# Fitting a nanobody to a methionine-rich surface

How does a binder get a specific grip on a surface that is greasy and pliable? This site, on a DUF1579 domain-containing protein from Verrucomicrobiaceae, mixes flexible methionines with aromatic rings and scattered polar groups. A nanobody has to cover the nonpolar side chains without leaving buried polar atoms short of partners.

Structures and outcomes here are all computed, so each verdict comes from a prediction of the complex and not from an assay.

Target sequence: MKTRSFLQSLFASLMLGSTALFAQEMPEMPKPQSEHKWLEQFVGEWQSEMECHMGPDQEPMKNKMTEKARSVGGFWLVSEGSGEAMGTPFTSILTLGYDPQKKKFIGTWVDSMMGKMWNYEGSLSDDQKTLTLNTEGPCPMQGGKICQFKEVITLQDKDHKTFTSSVKGEDGKWTTIMNAKSTRTK

Starting nanobody: QVQLQESGGGLVQPGGSLRLSCAASGFTISLFMTGWFRQAPGKEREFVAASNEETGRTNYADSVKGRFTISTDNAKNTVYLQMNSLNSGDTAVYYCAALMPTPGGMQLSPSNMYWGQGTQVTVSS

The predicted pose of the binder on its target:
């Protein structure tokens, strides 16, 4: 009885501790907020067109990308991109969500060109049309120093969106480095 | 401040070889995807070859596979294009290019691409 009582006390302490921890009434799981639901507008398939300038006296090169975006549990947008970068197949994954504690949109970007994961934090405009995403990373234009990047997604209507990207210079000014227009295909 | 300077172009007979060089200054080529494009008169600029030092991958246009080789020398901050078995269809101005990797698909942005001034390659008998 004493040894069984000791083992039952140890198991009961672990089981009661574990059972008490696991048997605690769980709160109802959080539901998607309006910010999460806002991201669902991007679910579907998109075709993007952008121009790459060859120089001041030369015609721009046009490039295309496609995106397939899906929802994960109503909390996350996952957008898979496909295209080419300098004749090389290019693939990417954009993940976007919203953190209610930070009151920020959050996300990541990864692609087939480098091993860096880009981390986003951002906010939605008052008119509910423009998501601004901030990140930072190596900037070869400044010798590999960490630069700040700003990526702006504007939802023009249910079937059209634009994208701009800007980098912050050493003078503190933002320079837009890319524009794209996207049309929903599905 | 950022510059790409091509050299090594010239006149060559069919079946001949040339090696193009692209010296970079003002940035480190190992932080970029680098490559070669060409433009024949009256035609659009077309992709030839690319190298990504981060991934170790290379890629070639179908028209040059097996004949052309892209390589880099990080110590000299230089990109090369070895061109073998040249034919008349290879006559063009060859441009060195560098693409800065950035988030959000910006890899194809005009601000992310740097171009050299070009070097003429002429293949004629």
């Amino acid at each position: 009885m004493k040894t069984r009582s000791f083992l039952q006390s140890l198991f009961a302490s672990l089981m009661l501790g574990s059972t008490a921890l696991f048997a605690q009434e769980m709160p109802e799981m959080p539901k998607p907020q309006s910010e999460h639901k806002w991201l669902e507008q991007f679910v579907g398939e998109w075709q993007s067109e952008m121009e790459c300038h060859m120089g001041p006296d030369q015609e721009p090169m046009k490039n295309k990308m496609t995106e397939k975006a899906r929802s994960v549990g109503g909390f996350w947008l996952v957008s898979e991109g496909s295209g080419e970068a300098m004749g090389t197949p290019f693939t990417s994954i954009l993940t976007l969500g919203y953190d209610p504690q930070k009151k920020k949109f959050i996300g990541t970007w990864v692609d087939s060109m480098m091993g860096k994961m880009w981390n986003y934090e951002g906010s939605l405009s008052d008119d509910q049309k423009t998501l601004t995403l901030n990140t930072e990373g190596p900037c070869p234009m400044q010798g590999g120093k960490i630069c700040q990047f700003k990526e702006v997604i504007t939802l023009q209507d249910k079937d059209h969106k634009t994208f701009t990207s800007s980098v912050k210079g050493e003078d503190g000014k933002w320079t837009t480095i890319m524009n794209a227009k996207s049309t929903r295909t599905k | 401040q950022v510059q790409l300077q091509e050299s090594g172009g010239g006149l060559v007979q069919p079946g001949g070889s040339l090696r193009l060089s692209c010296a970079a200054s003002g940035f480190t080529i190992s932080l970029f995807m680098t490559g070669w494009f060409r433009q024949a008169p009256g035609k659009e600029r077309e992709f030839v070859a690319a190298s990504n030092e981060e991934t170790g991958r290379t890629n070639y246009a179908d028209s040059v596979k097996g004949r052309f080789t892209i390589s880099t020398d990080n110590a000299k901050n230089t990109v090369y294009l070895q061109m073998n078995s040249l034919n008349s269809g290879d006559t063009a101005v060859y441009y060195c290019a560098a693409l800065m990797p950035t988030p959000g698909g910006m890899q194809l942005s005009p601000s992310n691409m740097y171009w050299g001034q070009g070097t003429q390659v002429t293949v004629s008998s």

Residues are numbered sequentially along each chain, not by an antibody scheme. Every mutation lies in one of the nanobody's binding loops (CDR1, CDR2 or CDR3), and each variant is built on the running best and compared with it.

## 1. Glu54Tyr and Asn59Arg

What happens when CDR2 trades an acid for a ring and gains a positive charge, through Glu54Tyr and Asn59Arg?

The variant ranks worse, and the starting design remains the running best. Both new side chains keep the old contacts: Tyr54 lies against target Met114, while Arg59 touches target Thr88 and hydrogen-bonds to the Gly87 backbone. Packing is lost elsewhere, including that of binder Met33 on target Thr88. The larger residues may unsettle their neighbours, but neither can be blamed alone.

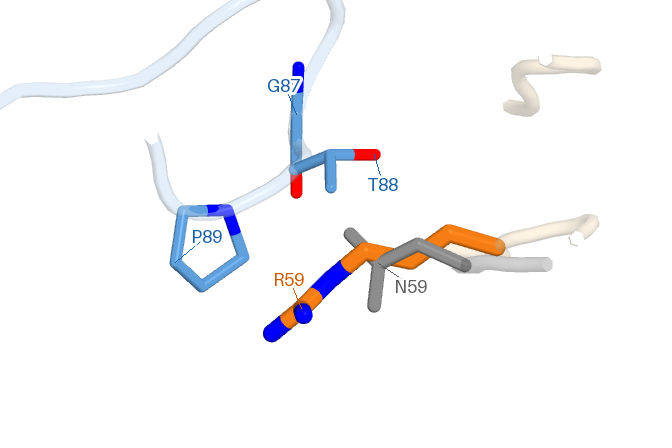
Asn59Arg beside target Gly87, Thr88 and Pro89, with the old side chain gray, the new one orange and the target's residues blue. Only one of the repeated predictions is pictured each time, with dashes for its possible hydrogen bonds; the description keeps to bonds found in a majority of the models.

## 2. Gly35Tyr and Pro110Leu

How does the design respond to added bulk from Gly35Tyr in CDR1 and Pro110Leu in CDR3?

The pair is predicted to diminish binding and is dropped. Tyr35 packs against target Met86, which glycine only grazes, but binder Met33 loses its contacts with target Ala85 and Met86, suggesting competition for space. Leu110 keeps proline's contact with target His53 and gives up Cys52, so either mutation could carry the cost.

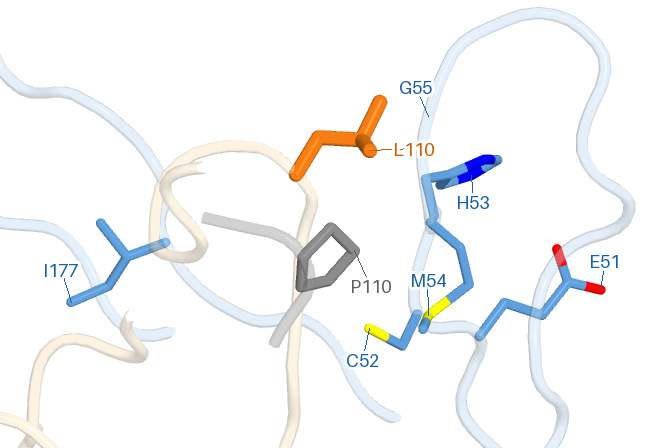
Pro110Leu with target Cys52, His53 and nearby residues.

## 3. Asn52Met

Does it matter if Asn52Met replaces a CDR2 amide with a nonpolar chain?

Predicted binding is essentially unchanged, and the running best keeps Asn52. The asparagine hydrogen-bonds to the backbone of target Met113, whereas methionine only brushes that residue, and binder Thr55 loses its contact there too. The bond may be worth little on balance, since an amide must give up water to form it.

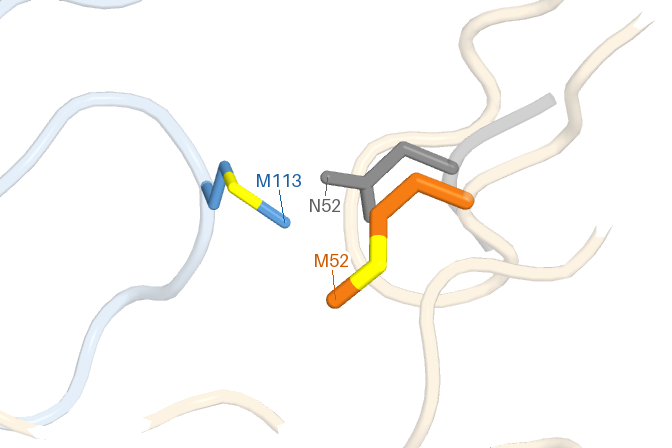
Asn52Met next to target Met113.

## 4. Leu99Asp and Gly104Ile

What follows when CDR3 takes on an acid through Leu99Asp and a branched side chain through Gly104Ile?

This variant is expected to be a weaker binder and is set aside. Where glycine makes only glancing contact, Ile104 packs against target Tyr120, Glu151 and Phe163, and its backbone hydrogen-bonds to Tyr120. Asp99, however, puts a charge in place of leucine against nonpolar target Met86. Stripping water from that carboxylate may outweigh the new packing, though the two effects are not separated.

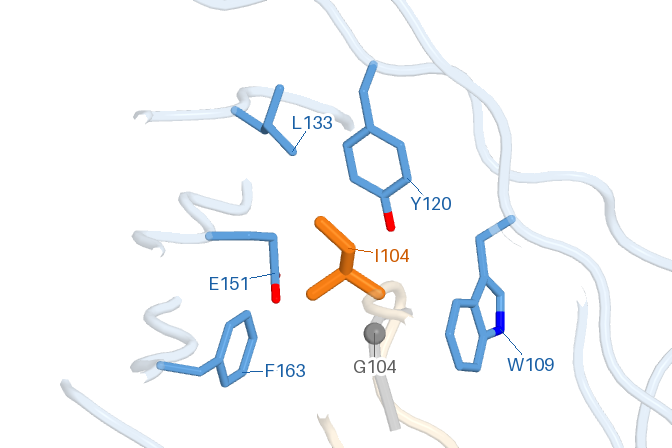
Gly104Ile among target Trp109, Tyr120, Leu133, Glu151 and Phe163.

## 5. Pro101Leu

What does Pro101Leu do, exchanging a rigid ring in CDR3 for a longer aliphatic side chain?

It is predicted to boost binding, and the variant becomes the running best. Both residues rest on target Met114. Meanwhile, binder Met100 gains contact with target Ile177, and binder Met33 loses target Ala85. Leucine may fit the methionine more fully or let the loop settle differently, but the contacts alone do not establish why.

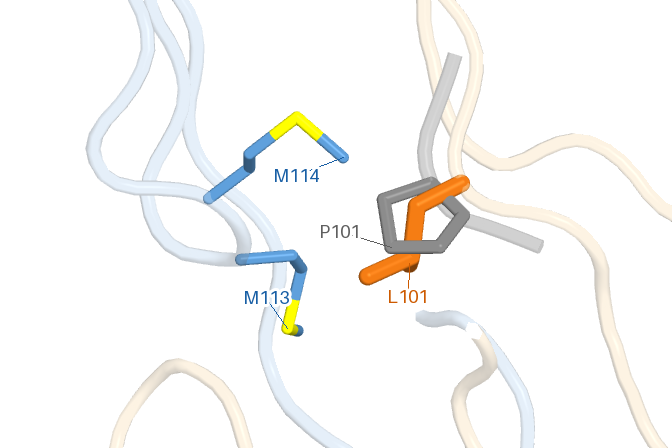
Pro101Leu beside target Met113 and Met114.

## 6. Glu54Tyr

With Leu101 in place, how does the CDR2 mutation Glu54Tyr fare by itself?

It ranks about level with the running best and is not adopted. Tyrosine lies against target Met114 just as glutamate does, while several CDR3 contacts shift in both directions. The target methionine seems to accept either an aromatic ring or the carbon stem of an acid.

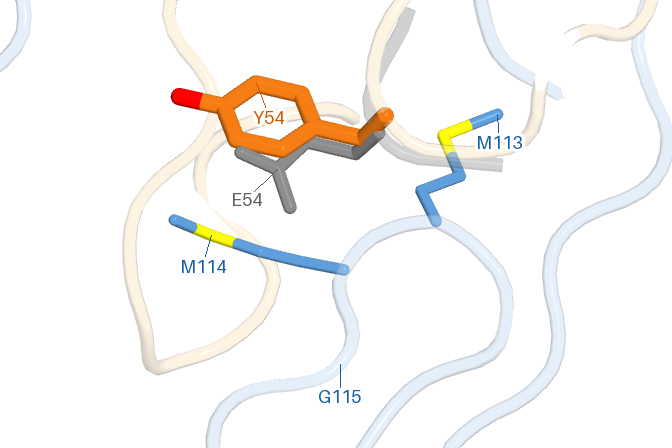
Glu54Tyr near target Met113, Met114 and Gly115.

## 7. Met106Ile

How does Met106Ile, a move from a flexible to a branched side chain in CDR3, affect the design?

No real change in binding is predicted, so Met106 stays. In the running best, this methionine touches target Ala85, Phe90 and Met113, while isoleucine retains only Phe90. The extra reach of methionine apparently adds little.

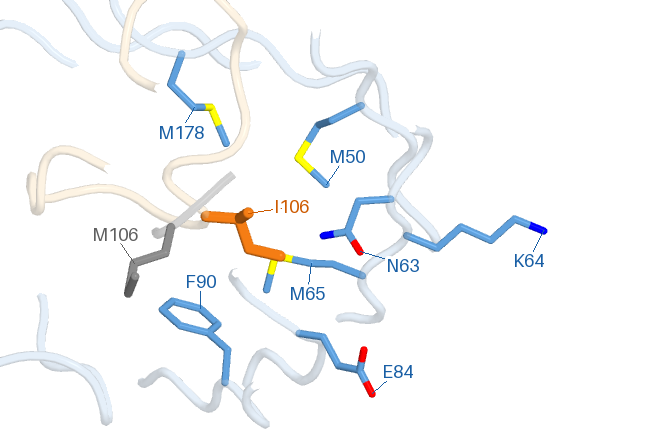
Met106Ile with target residues including Met65, Glu84, Phe90 and Met178.

## 8. Met100Trp and Pro103Arg

What comes of placing two large residues in CDR3, with Met100Trp and Pro103Arg?

The variant ranks worse, and neither mutation is kept. Trp100 adds target Cys139 and Phe149 to methionine's contacts. Arg103 forms a salt bridge with target Glu151 and a hydrogen bond to Tyr120, but gives up proline's packing on Thr135 and Phe149. Binder Leu101 also comes off target Met114. The new interactions may not repay the cost of burying charge among aromatic rings and rearranging the loop.

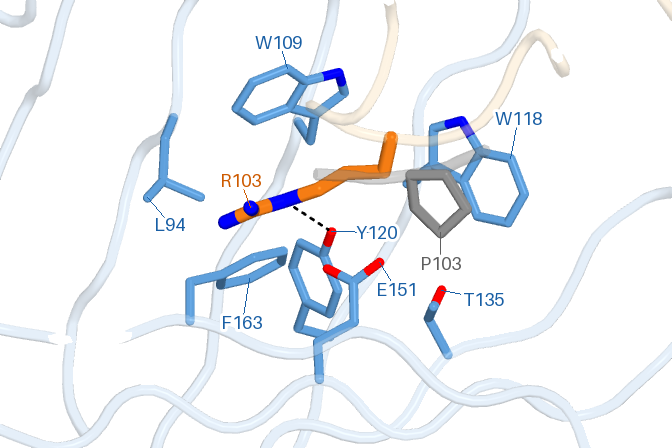
Pro103Arg amid target Trp109, Trp118, Tyr120, Glu151 and their neighbours.

## 9. Leu31Arg and Asn52Asp

How do two new charges fare, Leu31Arg in CDR1 and Asn52Asp in CDR2?

Together they are predicted to diminish binding sharply, and the running best stands. Leu31 packs against target Pro140, whereas arginine merely skims Pro138. Asp52 loses the hydrogen bond to the backbone of target Met113. Because Asn52Met loses that bond without penalty, the likelier causes are the missing leucine packing or the charges themselves.

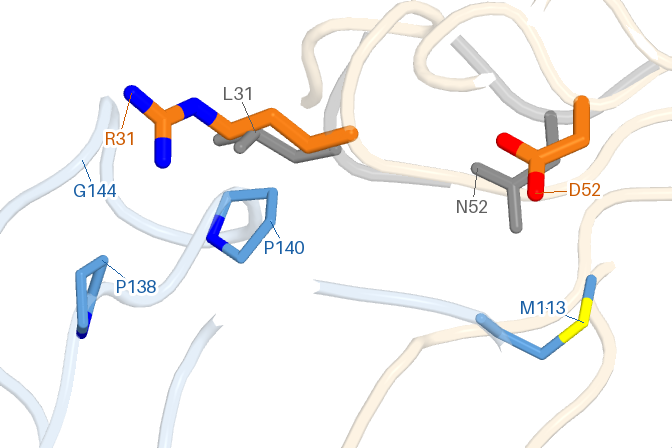
Leu31Arg and Asn52Asp with target Met113, Pro138, Pro140 and Gly144.

## 10. Thr34Ile and Gly35Ala

What is the effect of making the end of CDR1 more nonpolar with Thr34Ile and Gly35Ala?

A weaker binder is expected, so both are discarded. Ala35 firms up glycine's faint contact with target Met86, while Ile34 loses threonine's slight touch on it. These contacts do not explain the decline. Both replacements of Gly35 accompany a worse rank, hinting that space is tight, though each comes with a second mutation.

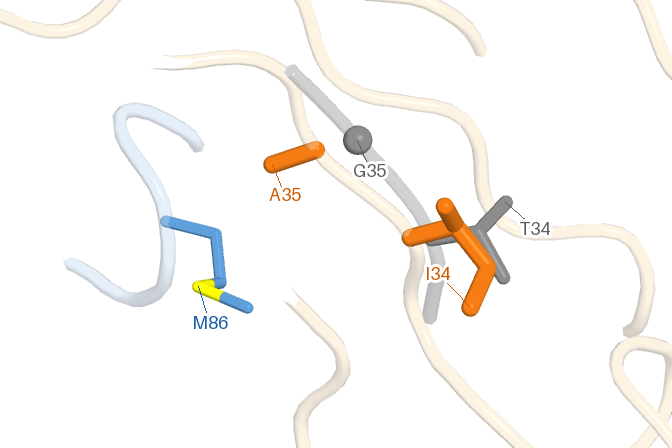
Thr34Ile and Gly35Ala beside target Met86.

## 11. Phe32Trp and Met106Val

What happens when Phe32Trp enlarges a CDR1 ring while Met106Val shortens a CDR3 side chain?

The variant ranks better and takes over as the running best, with both mutations. Trp32 keeps phenylalanine's packing on target Pro140 and Met141 and adds a hydrogen bond to the Pro140 backbone, which an indole NH can donate and a phenyl ring cannot. Val106 meets target Ile177 and Met178 instead of Ala85, Phe90 and Met113. Either change, or both, could supply the gain.

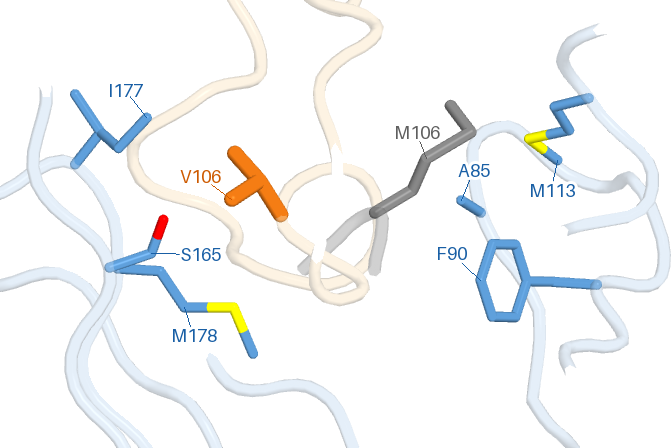
Met106Val with target Ala85, Phe90, Met113, Ser165, Ile177 and Met178.

## 12. Glu54Tyr

What does Glu54Tyr do in a design that now carries Trp32 and Val106?

The ranking hardly moves, and Glu54 is retained. Here glutamate both touches target Met114 and hydrogen-bonds to the Gly115 backbone, while tyrosine packs against both residues without the bond. Exchanging a polar contact for a nonpolar one appears to be an even trade at this position.

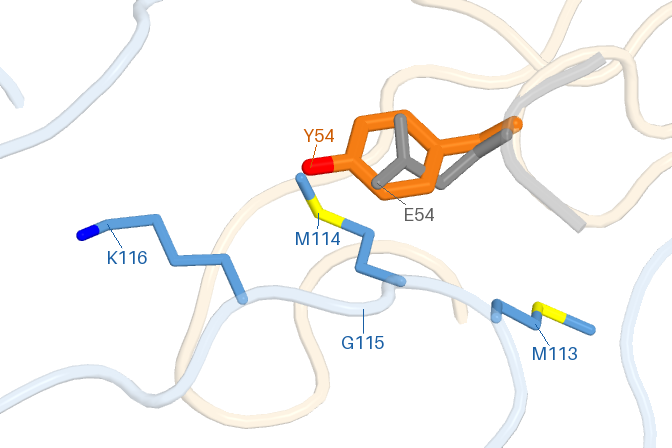
Glu54Tyr alongside target Met113, Met114, Gly115 and Lys116.

## 13. Leu99Val and Leu101Val

How does CDR3 respond when Leu99Val and Leu101Val each remove one carbon?

The result is expected to be a much weaker binder, and both leucines stay. Val99 still touches target Met86, but Val101 reaches only target Met114, where leucine also reaches Met113. Binder Trp32 loses its hydrogen bond to target Pro140 as well. Valine is shorter and branches closer to the backbone, so it may change both the loop's reach and its shape.

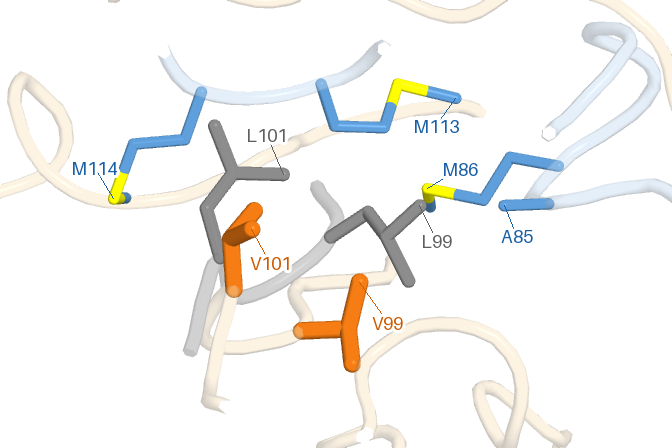
Leu99Val and Leu101Val with target Ala85, Met86, Met113 and Met114.

## 14. Thr102Ala

What results from trimming a CDR3 side chain to a methyl group with Thr102Ala?

This mutation is predicted to boost binding and joins the running best. Threonine packs against target Pro140 and Phe149, whereas alanine only grazes target Asp111, Met114, Phe149 and Ile177. No added packing accounts for the gain. Alanine may relieve crowding, or avoid burying a hydroxyl in largely nonpolar surroundings.

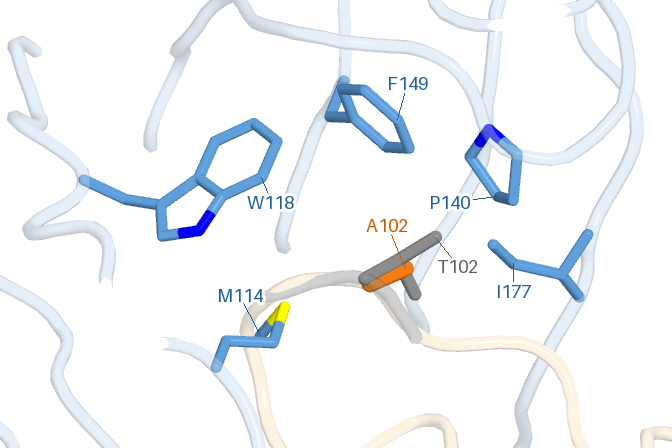
Thr102Ala among target Met114, Trp118, Pro140, Phe149 and Ile177.

## 15. Leu108Asn

What if Leu108Asn puts a polar side chain of similar size into CDR3?

The variant ranks far worse and is rejected. Leu108 nestles among target Met50, Met65, Gly83, Glu84 and Phe90, with its backbone hydrogen-bonded to target Asn63. Asparagine loses that bond and packs only against target Met50 and Met178. As the sole mutation, it points to Leu108 as a hydrophobic anchor whose pocket suits an amide poorly.

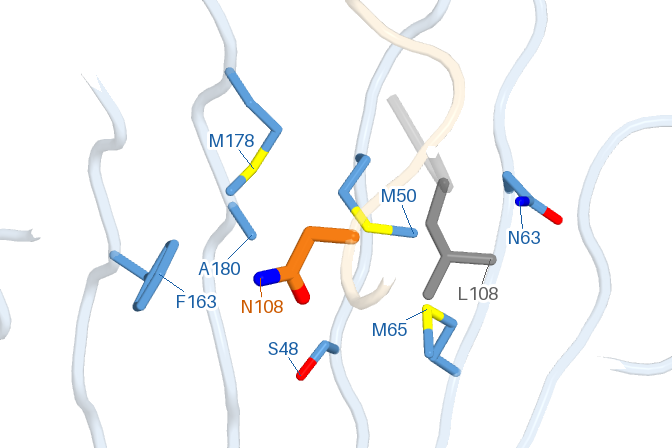
Leu108Asn with target residues including Met50, Asn63, Met65 and Met178.

## 16. Leu101Ala

How does a second alanine in this stretch of CDR3, from Leu101Ala, work out?

It is predicted to diminish binding greatly, so Leu101 remains. Alanine still touches target Met114, and a few contacts even appear elsewhere, so the pattern of contacts does not explain the drop. With proline also ranking below leucine, and valine doing so as part of a pair, a reasonable inference is that this position needs leucine's length to cover the methionine.

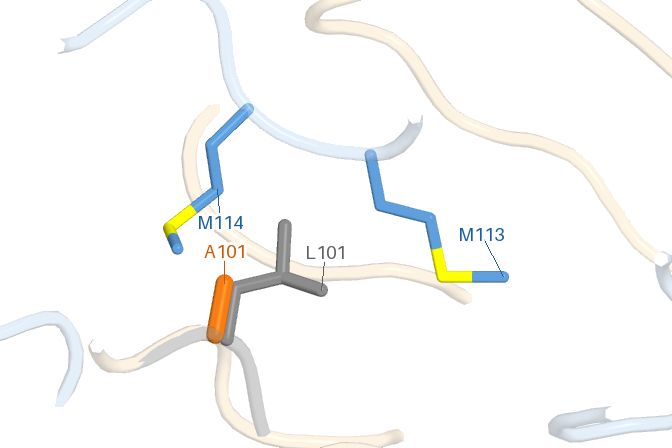
Leu101Ala next to target Met113 and Met114.

## 17. Leu108Ile and Ser109Leu

What happens when Leu108Ile moves a branch point and Ser109Leu adds nonpolar bulk beside it in CDR3?

A far weaker binder is expected, and the running best is unchanged. Ile108 keeps target Met50 but exchanges the rest of leucine's pocket, including the bond to Asn63, for Met178 and Ala180. Leu109 loses serine's contact with target Met178. The shift resembles that of Leu108Asn, suggesting that shape matters as well as hydrophobicity, although Leu109 could also be displacing the loop.

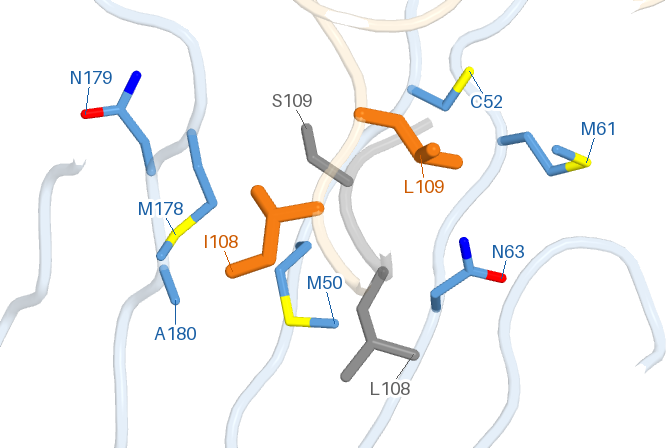
Leu108Ile and Ser109Leu near target Met50, Asn63, Met178, Ala180 and surrounding residues.

## 18. Thr28Asn and Leu99Phe

How does the design take Thr28Asn in CDR1 together with an aromatic ring from Leu99Phe in CDR3?

It ranks much worse, and neither mutation is carried forward. Thr28 scarcely reaches target Gly143, and asparagine makes no consistent contact. Phe99 keeps leucine's contact with target Met86 but loses Ala85. A poor fit for the flat, rigid ring is plausible given how peripheral position 28 is, but the pairing leaves this unproven.

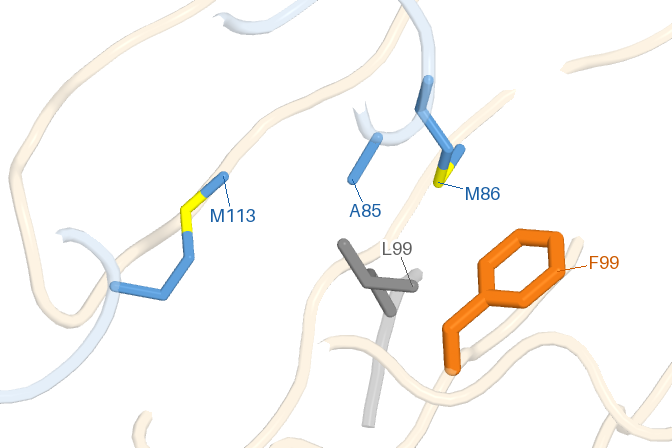
Leu99Phe beside target Ala85, Met86 and Met113.

## The overall best design

The best design is variant 14, which carries Phe32Trp, Pro101Leu, Thr102Ala and Met106Val. It ranks far better than the starting nanobody, and its interface is predicted with confidence.

Final sequence: QVQLQESGGGLVQPGGSLRLSCAASGFTISLWMTGWFRQAPGKEREFVAASNEETGRTNYADSVKGRFTISTDNAKNTVYLQMNSLNSGDTAVYYCAALMLAPGGVQLSPSNMYWGQGTQVTVSS

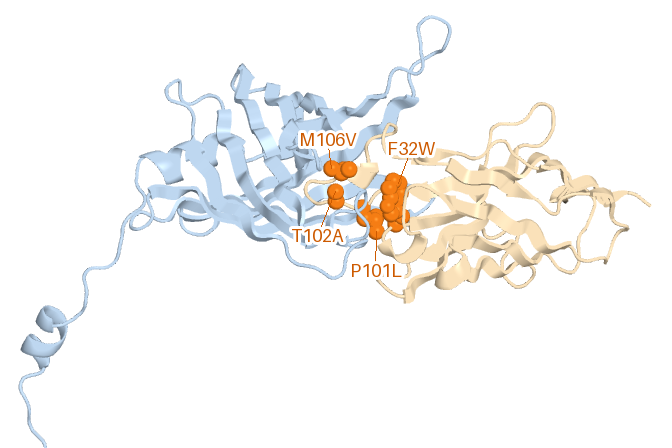
The whole final complex, with the target pale blue, the binder pale orange and the side chains that differ from the start as orange spheres.

## What this target wants from a binder

The predictions favor nonpolar side chains of the right shape, chiefly in CDR3. The clearest cases are binder Leu108, in the pocket lined by target Met50, Met65 and Phe90, and binder Leu101, against target Met114. Leucine also looks preferred at position 99, on target Ala85 and Met86, although its acidic, smaller and aromatic replacements each come with another mutation.

Around these anchors, the predictions favor a small alanine at binder position 102. They also favor Trp32, which packs and hydrogen-bonds at target Pro140, in combination with a compact Val106. Binder positions 52 and 54 seem more forgiving, accepting methionine and tyrosine respectively with no clear change.

The predictions argue against shortening Leu101 or making Leu108 polar. Less certainly, because the evidence comes from paired mutations, they disfavor enlarging Gly35 and placing charges at binder positions 31, 99 or 103, which face largely nonpolar surface. Extra contacts alone are a poor guide here: the favored designs keep their leucines seated and seem to avoid crowding them.